Designing a minibinder against an HK97 gp10 family phage protein

The target, an HK97 gp10 family phage protein from Alphaproteobacteria: MTIKRIDVLIRRAKDIRAAMQQDAFMGAAQDWVEQDVVPYAQSIAPVDTGEFRDSIQGAVNPNQISIFSDAPHGRAVEEGTSKMPARPTIQPAIQKMRPKLLARVRAKLREMTK

The starting design, an 84-residue minibinder: QKRIQVEVPFLFMAEVLFEVFVEEIVEEKGIDEEDKEKYIKKFEKTWTEEVGEDVSDKGRNFPRIVDKVYEMVFSFFEGFLLVD

This is the structural model for those sequences.
Amino acid sequence: MTIKRIDVLIRRAKDIRAAMQQDAFMGAAQDWVEQDVVPYAQSIAPVDTGEFRDSIQGAVNPNQISIFSDAPHGRAVEEGTSKMPARPTIQPAIQKMRPKLLARVRAKLREMTK
Amino acid sequence: QKRIQVEVPFLFMAEVLFEVFVEEIVEEKGIDEEDKEKYIKKFEKTWTEEVGEDVSDKGRNFPRIVDKVYEMVFSFFEGFLLVD
């Protein structure tokens, strides 16, 4: 790798940084939660948790990506209690869909840069 | 009787950011998959040991996370640029 290639690398990294500061990451994350994480979490949710399953939602703001459910027993399903074992749904969905976030961010980045 | 809210950890977001940088740069430089995995592991170690406490301030600074990842990418690849 030569000094001229470091200049290309720096320019590419600067373009990526600028796009990430704008919408490349969090815009992709919005699509990711809506189209990947939520549907997958619903597909693996325990069959007897219809209210929990149906209420799974995603939210993205400038600093955070969240997956949540307003179902009153949602924490008990996800984390368990002293009397009920955990049946993790949202946590595994986030991890499972990680490769799709990577792909969406790259696609958004390429749309915003060239 | 509580709702559940799971926030994606900063480390998760930082790792995705770092991998995007690596993927885009690797396609330009031809770095093989074995070296890519080494960079990812080095990133995780460095982030955990040096950076996580600085940016763990309760999810309030995504732009700072981006800048920190950018700095680490530059630092990792600077070594390649000094090798013949």

The site has three parts. The binder's N-terminal strand pairs with the target strand carrying Ile65, Ile67 and Ser69. Its first helix covers a hydrophobic surface that includes target Met20, Phe25, Trp32 and Leu102 and is bordered by arginines. Its third helix follows the target's N-terminal helix and reaches the loop around target Asn63.

All structures and binding changes described here come from computational prediction, not from experiment. Each candidate carries mutations in the binder and is compared with the running best, initially the starting design. Its mutations are carried forward only if it becomes the new running best.

1. Arg3Gln with Gly59Asp leaves predicted binding about the same. Binder Arg3 forms a salt bridge with target Asp70, whereas the neutral glutamine hydrogen-bonds to that residue's backbone, which may compensate. Position 59 has no lasting contact with the target in either form.

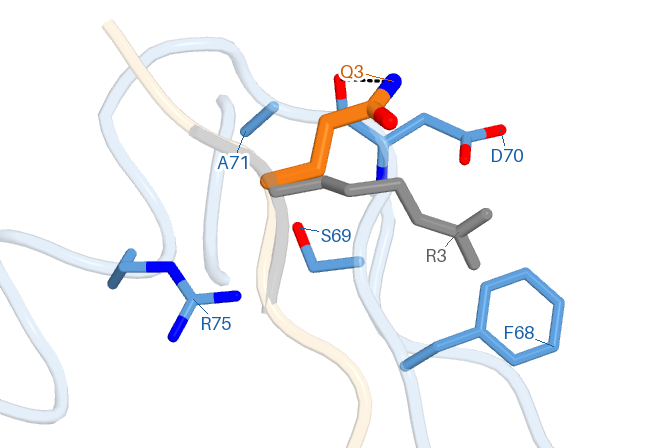
Arg3Gln near target Phe68, Asp70 and Arg75, with the old side chain gray, the new one orange and target residues blue. In every panel, a dashed line is a polar contact in that particular model; the discussion ignores those that don't recur across predictions.

2. With Ile25Val and Arg60Thr, the candidate is predicted to bind about as well as the running best. Valine is smaller but still hydrophobic, retaining contact with target Leu9 and also meeting Ala13. Threonine gives up only a glancing contact with target Asn63.

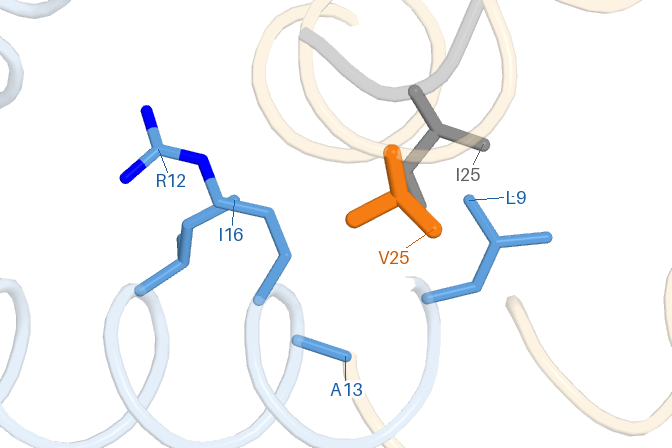
Ile25Val with target Leu9, Arg12, Ala13 and Ile16.

3. Ile4His and Arg60Met make no appreciable difference in silico. Histidine preserves the backbone pairing with target Ser69 and hydrogen-bonds to Glu78, while binder Lys2 loses backbone bonds to target Gly74 and Arg75. These changes may offset each other. Methionine at 60 finds no steady partner.

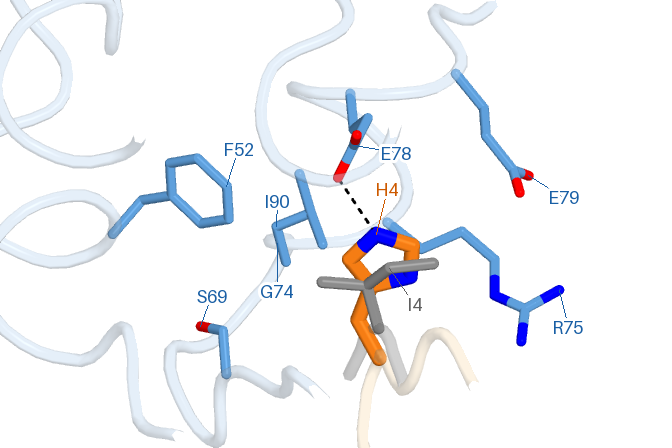
Ile4His with target Ser69, Gly74, Arg75, Glu78 and Glu79.

4. Leu81Val plus Val83Phe gives a comparable predicted binder. Position 81 trades one aliphatic neighbour for another, target Leu9 for Ile6. The new ring at 83, like the valine before it, does not engage the target.

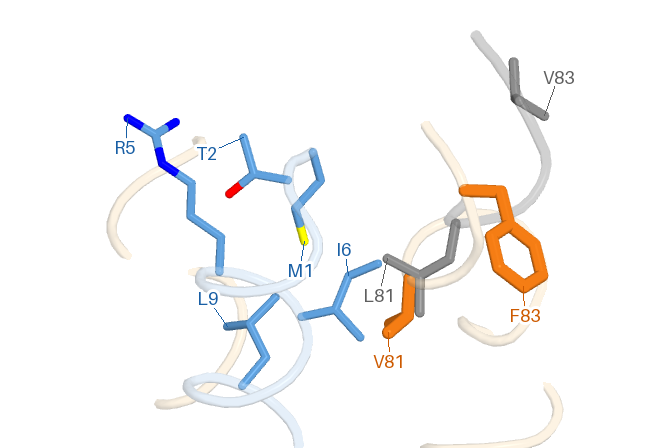
Leu81Val and Val83Phe with target Met1, Ile6 and Leu9.

5. The modelled interface holds level with Val6Leu and Val20Ala. Leucine stays against target Ile90 and Gln91 but leaves Ile94. Alanine only grazes target Met20, Leu102, Val105 and Arg106, against which binder Val20 rests. Such thinning of hydrophobic contact might be expected to cost something, and the contacts do not clearly explain the tolerance.

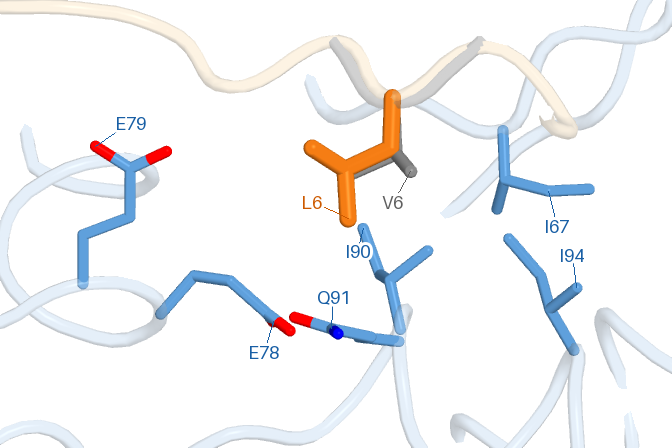
Val6Leu with target Ile67, Ile90, Gln91 and Ile94.

6. Lys29Arg together with Phe77Tyr is predicted to have little effect on binding. Arginine preserves the positive charge and the contact with target Leu9, and also reaches Met1. Neither aromatic residue at 77 touches the target consistently.

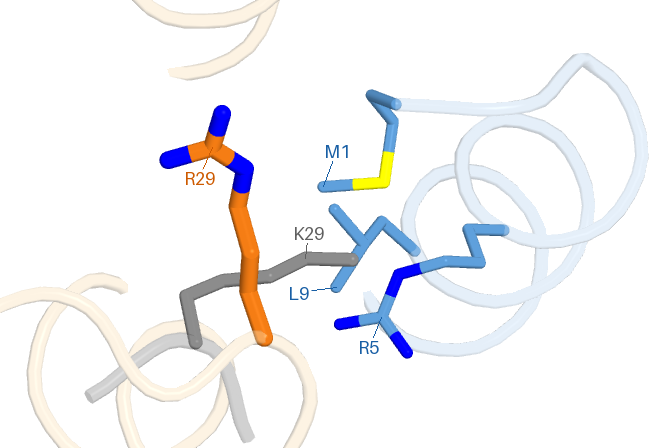
Lys29Arg with target Met1, Arg5 and Leu9.

7. The candidate carrying Glu7Met and Val16Asn is a far poorer predicted binder. Binder Val16 nestles among target Phe25, Arg98, Leu101 and Leu102, of which asparagine retains only Leu102. Nearby, binder Phe12 loses target Trp32 and Ile94. Methionine at 7 still lies against target Gln64, so the likelier cause is a polar amide placed in hydrophobic surroundings, although neither mutation is tested alone.

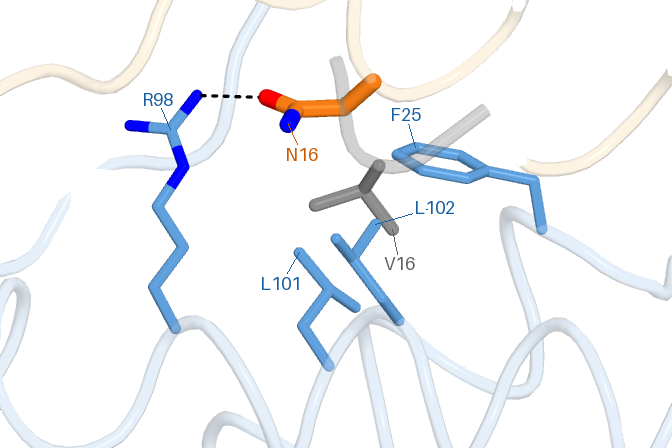
Val16Asn with target Phe25, Arg98, Leu101 and Leu102.

8. Ile4Lys and Glu27Trp roughly match the running best in silico. Lysine keeps the isoleucine's contacts and adds a salt bridge to target Glu79. Tryptophan forfeits the salt bridges to target Arg106 and Arg110 and finds no replacement. An electrostatic gain in one place may balance a loss in the other.

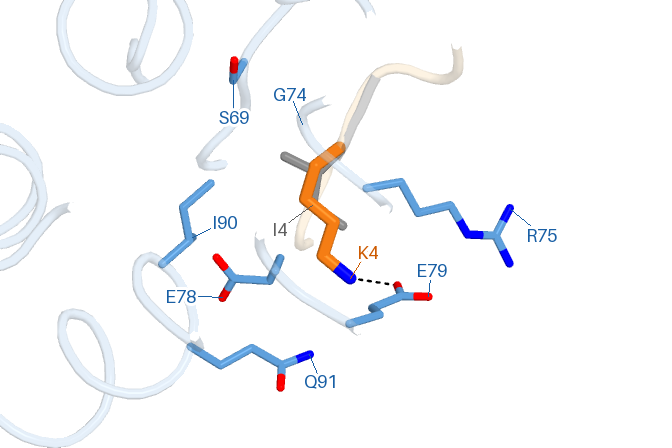
Ile4Lys with target Ser69, Arg75, Glu78 and Glu79.

9. Predicted binding hardly moves with Asp67Ser and Phe74Met. Serine maintains the hydrogen bond to target Gln21 but cannot form the aspartate's salt bridge with Arg17, suggesting that this bridge is dispensable. Position 74 remains marginal, brushing target Ala13 instead of Ile10.

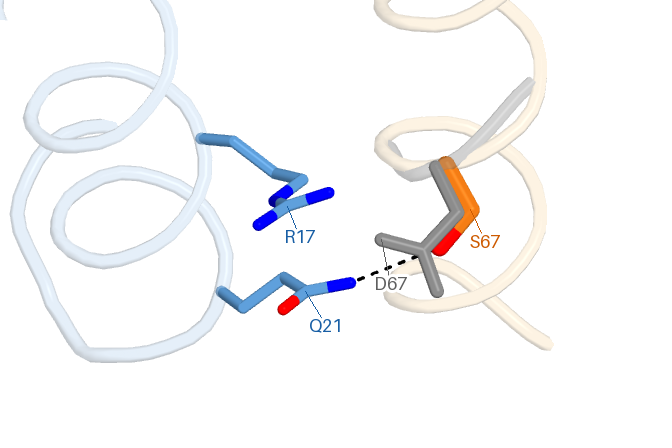
Asp67Ser with target Arg17 and Gln21.

10. Glu7Ile with Leu81Ile is predicted to bind much as before. Position 7 stays against target Gln64 despite losing its charge. At 81, isoleucine shifts from target Leu9 to Ile6, as valine does, so this spot appears to accept several aliphatic shapes.

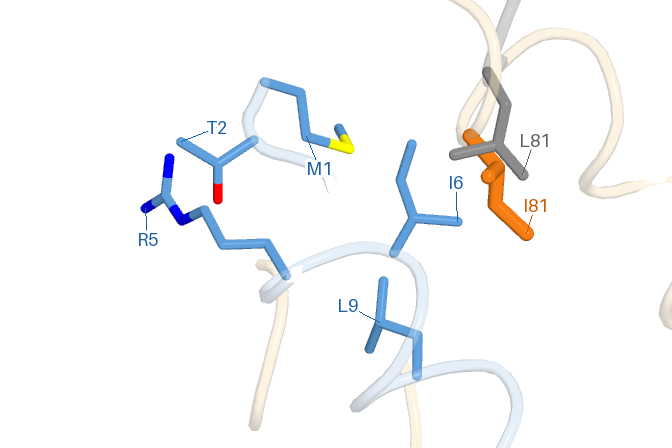
Leu81Ile with target Met1, Ile6 and Leu9.

11. Arg3Met and Phe74Val yield a similar predicted binder. Methionine lies against target Asp70 without a salt bridge, another sign that position 3 needs no charge. Valine at 74 loses only a faint contact with target Ile10.

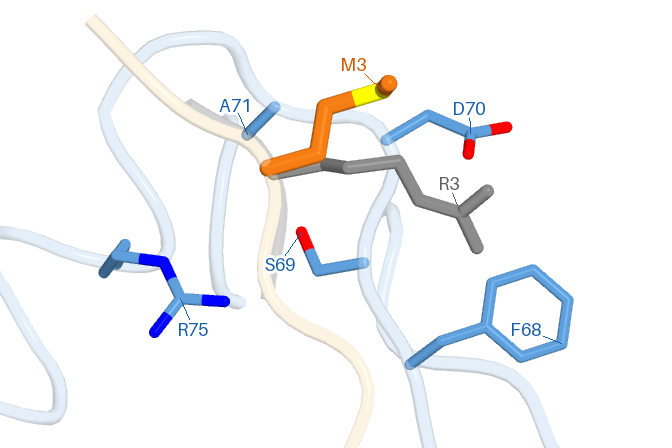
Arg3Met with target Phe68, Asp70 and Arg75.

12. With Val16Leu and Glu23Ser, the modelled interface neither improves nor deteriorates appreciably. Leucine loses target Phe25 but, unlike asparagine, keeps Arg98 and Leu101 as well as Leu102. This suggests that hydrophobicity matters more than exact shape at 16. Serine gives up the salt bridge to target Arg106 and scarcely reaches it.

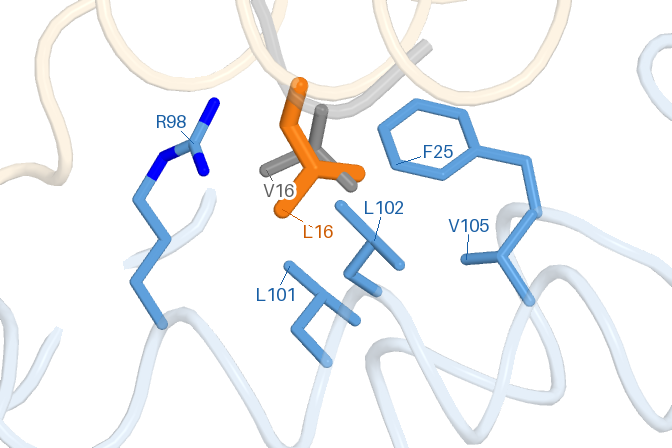
Val16Leu with target Phe25, Arg98, Leu101 and Leu102.

13. Val6Ile and Phe62Ile are predicted to improve binding, and both are carried forward in a new running best. Isoleucine at 6 retains the beta branching that suits a strand and the backbone pairing with target Ile67, while exchanging contact with Ile94 for Glu78. At 62, isoleucine keeps target Phe25, Met26 and Asn63, adds Pro62 and Gln64, and moves its backbone hydrogen bond from Asn63 to Pro62. The smaller side chain may let the helix settle against this loop, but the two contributions cannot be separated.

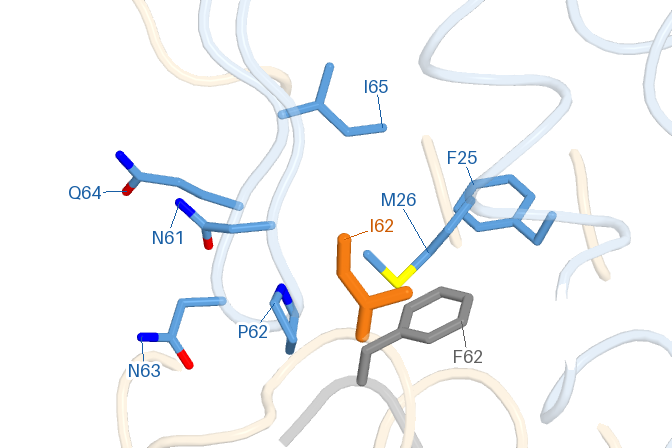
Phe62Ile with target Phe25, Met26, Pro62, Asn63 and Gln64.

14. Gln1Tyr plus Glu28Ile performs about as well in silico as the new running best. Tyrosine rests against target Pro72 in place of a backbone hydrogen bond. Binder Glu28 only skims target Arg106, whereas isoleucine meets target Leu9 and Arg12 and makes a backbone hydrogen bond to Arg5. Losses elsewhere, including binder Phe21's contact with target Met20, may cancel the gain.

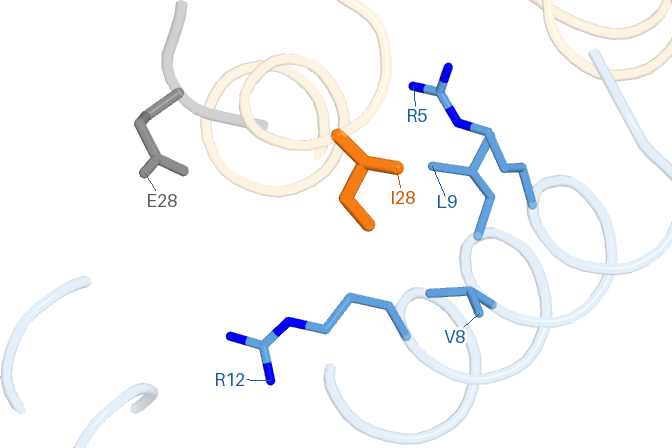
Glu28Ile with target Arg5, Leu9 and Arg12, the old binder laid onto the new pose.

15. Phe12Met and Tyr70His leave predicted binding essentially unchanged. Methionine holds target Trp32, Ile94 and Arg98 but loses Gln95, while histidine holds target Ala13 and Arg17 but loses Lys14. A flexible hydrophobic chain at 12 and a smaller ring at 70 apparently cover enough of the same surfaces.

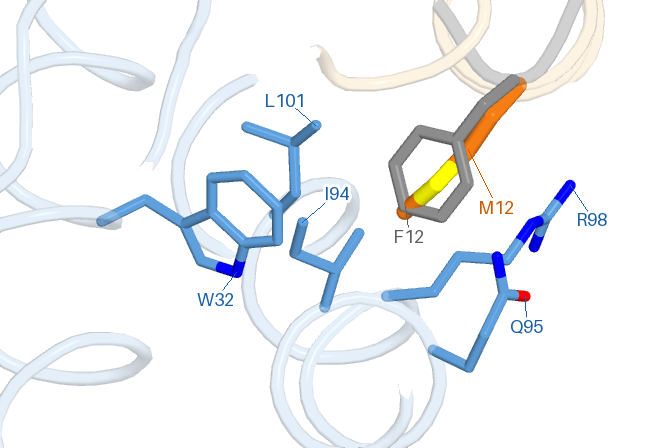
Phe12Met with target Trp32, Ile94, Gln95 and Arg98.

16. The candidate with Glu7Tyr and Glu19Asp underperforms in silico. Tyrosine keeps target Gln64 and adds Ser66. The shorter aspartate keeps the salt bridge to target Arg98 but loses Leu102, and binder Asn61 loses its backbone bond to target Pro62. A bulky ring on the strand or a shortened acid on the helix could strain the fit, but the contacts do not settle the cause.

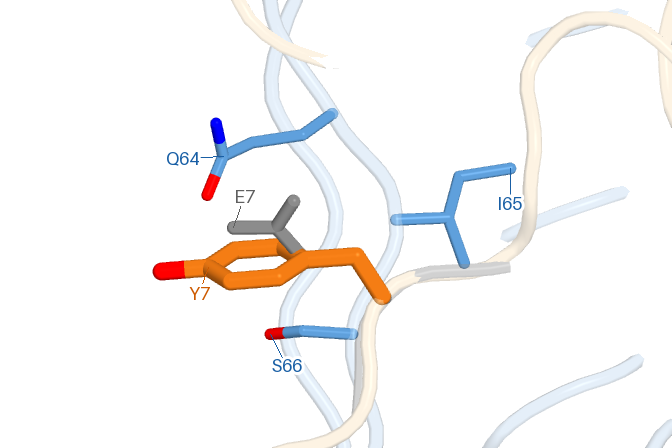
Glu7Tyr with target Gln64, Ile65 and Ser66.

17. Arg3Tyr with Ile62Leu is predicted to be about neutral for binding. Tyrosine contacts target Asp70 without the salt bridge. Leucine exchanges target Met26 for Ile65 and preserves the backbone bond to Pro62, so either aliphatic isomer seems to fit here.

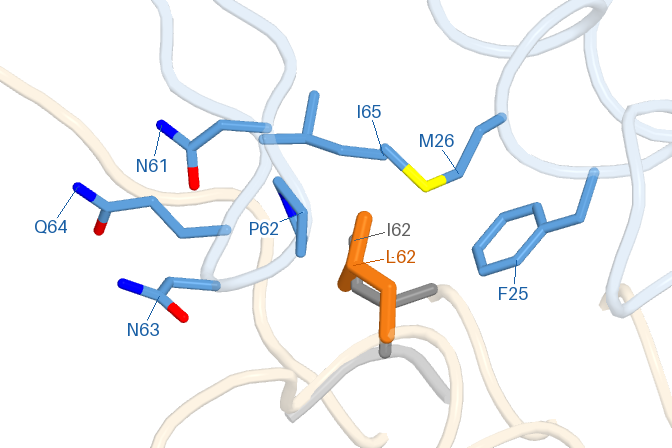
Ile62Leu with target Phe25, Met26, Pro62 and Ile65.

18. Ile25Phe and Phe74Leu make a better predicted binder, which becomes the running best. Phenylalanine meets the same target residues as isoleucine, Leu9 and Ala13, while leucine at 74 keeps target Ile10 and releases Ala13. Elsewhere, binder Phe21 gains target Ala13 but loses Arg17, and binder Glu27 regains its salt bridge to target Arg106. Redistributing bulk may improve the fit around this target helix, though neither mutation can be credited alone.

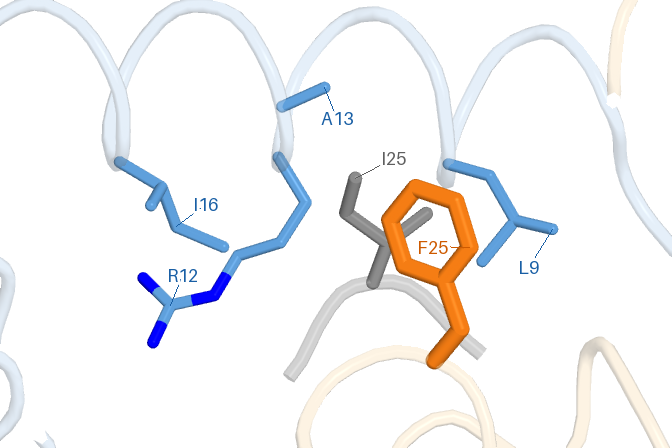
Ile25Phe with target Leu9, Arg12, Ala13 and Ile16.

19. Gln1Asn and Glu7Arg bring no clear change in predicted binding. Asparagine loses the glutamine's contacts with target Pro72 and His73, including a hydrogen bond. Arginine stays against target Gln64 and adds a hydrogen bond to it, possibly making up the difference.

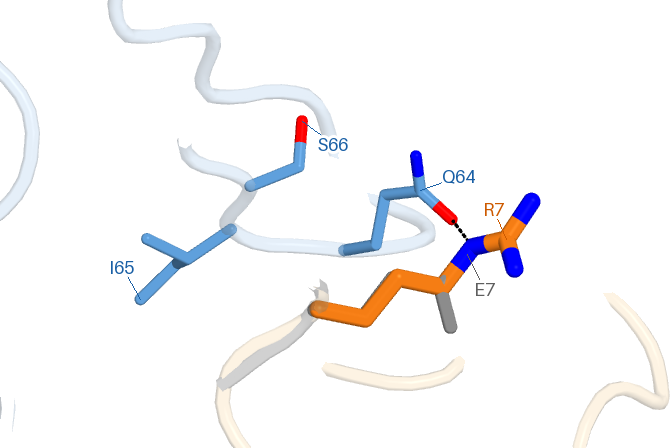
Glu7Arg with target Gln64, Ile65 and Ser66.

The best predicted binder overall is candidate 18, which carries Val6Ile, Ile25Phe, Phe62Ile and Phe74Leu: QKRIQIEVPFLFMAEVLFEVFVEEFVEEKGIDEEDKEKYIKKFEKTWTEEVGEDVSDKGRNIPRIVDKVYEMVLSFFEGFLLVD

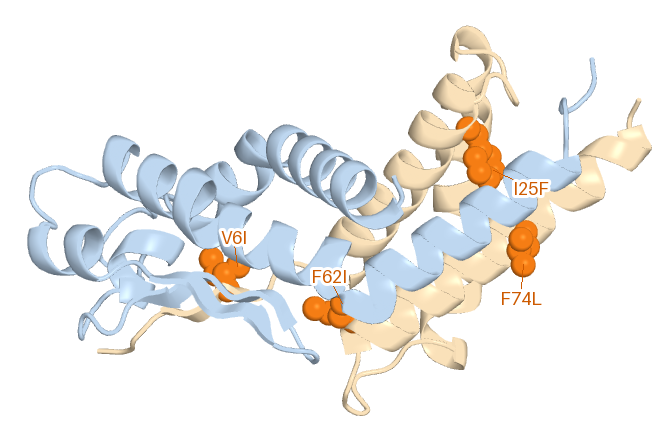
The final complex, with the target pale blue, the binder pale orange and side chains that differ from the start as orange spheres.

The predictions favor a binder that combines strand pairing with broad hydrophobic contact. Binder positions 4, 6 and 8 supply backbone hydrogen bonds to target Ser69, Ile67 and Ile65. Position 4 also accepts histidine or lysine beside the target's glutamates. On the first helix, positions 12, 13, 16, 17, 20 and 21 form the nonpolar face. Methionine is tolerated at 12, leucine at 16 and alanine at 20, while the roles of 13, 17 and 21 rest on modelled contacts alone.

The favored mutations come in pairs: isoleucine at both 6 and 62, with leucine an apparent alternative at 62, and phenylalanine at 25 with leucine at 74. Around the hydrophobic face, binder glutamates at 15, 19, 23, 24 and 27 complement the target's arginines, although the charges at 23 and 27 each appear expendable, as do those at 3 and 67.

The predictions argue most strongly against a polar residue such as asparagine at 16, with the caveat that it is seen only alongside Glu7Met. They also disfavor tyrosine at 7 combined with aspartate at 19. The best-supported choice is to keep valine or leucine at 16 and the longer glutamate at 19.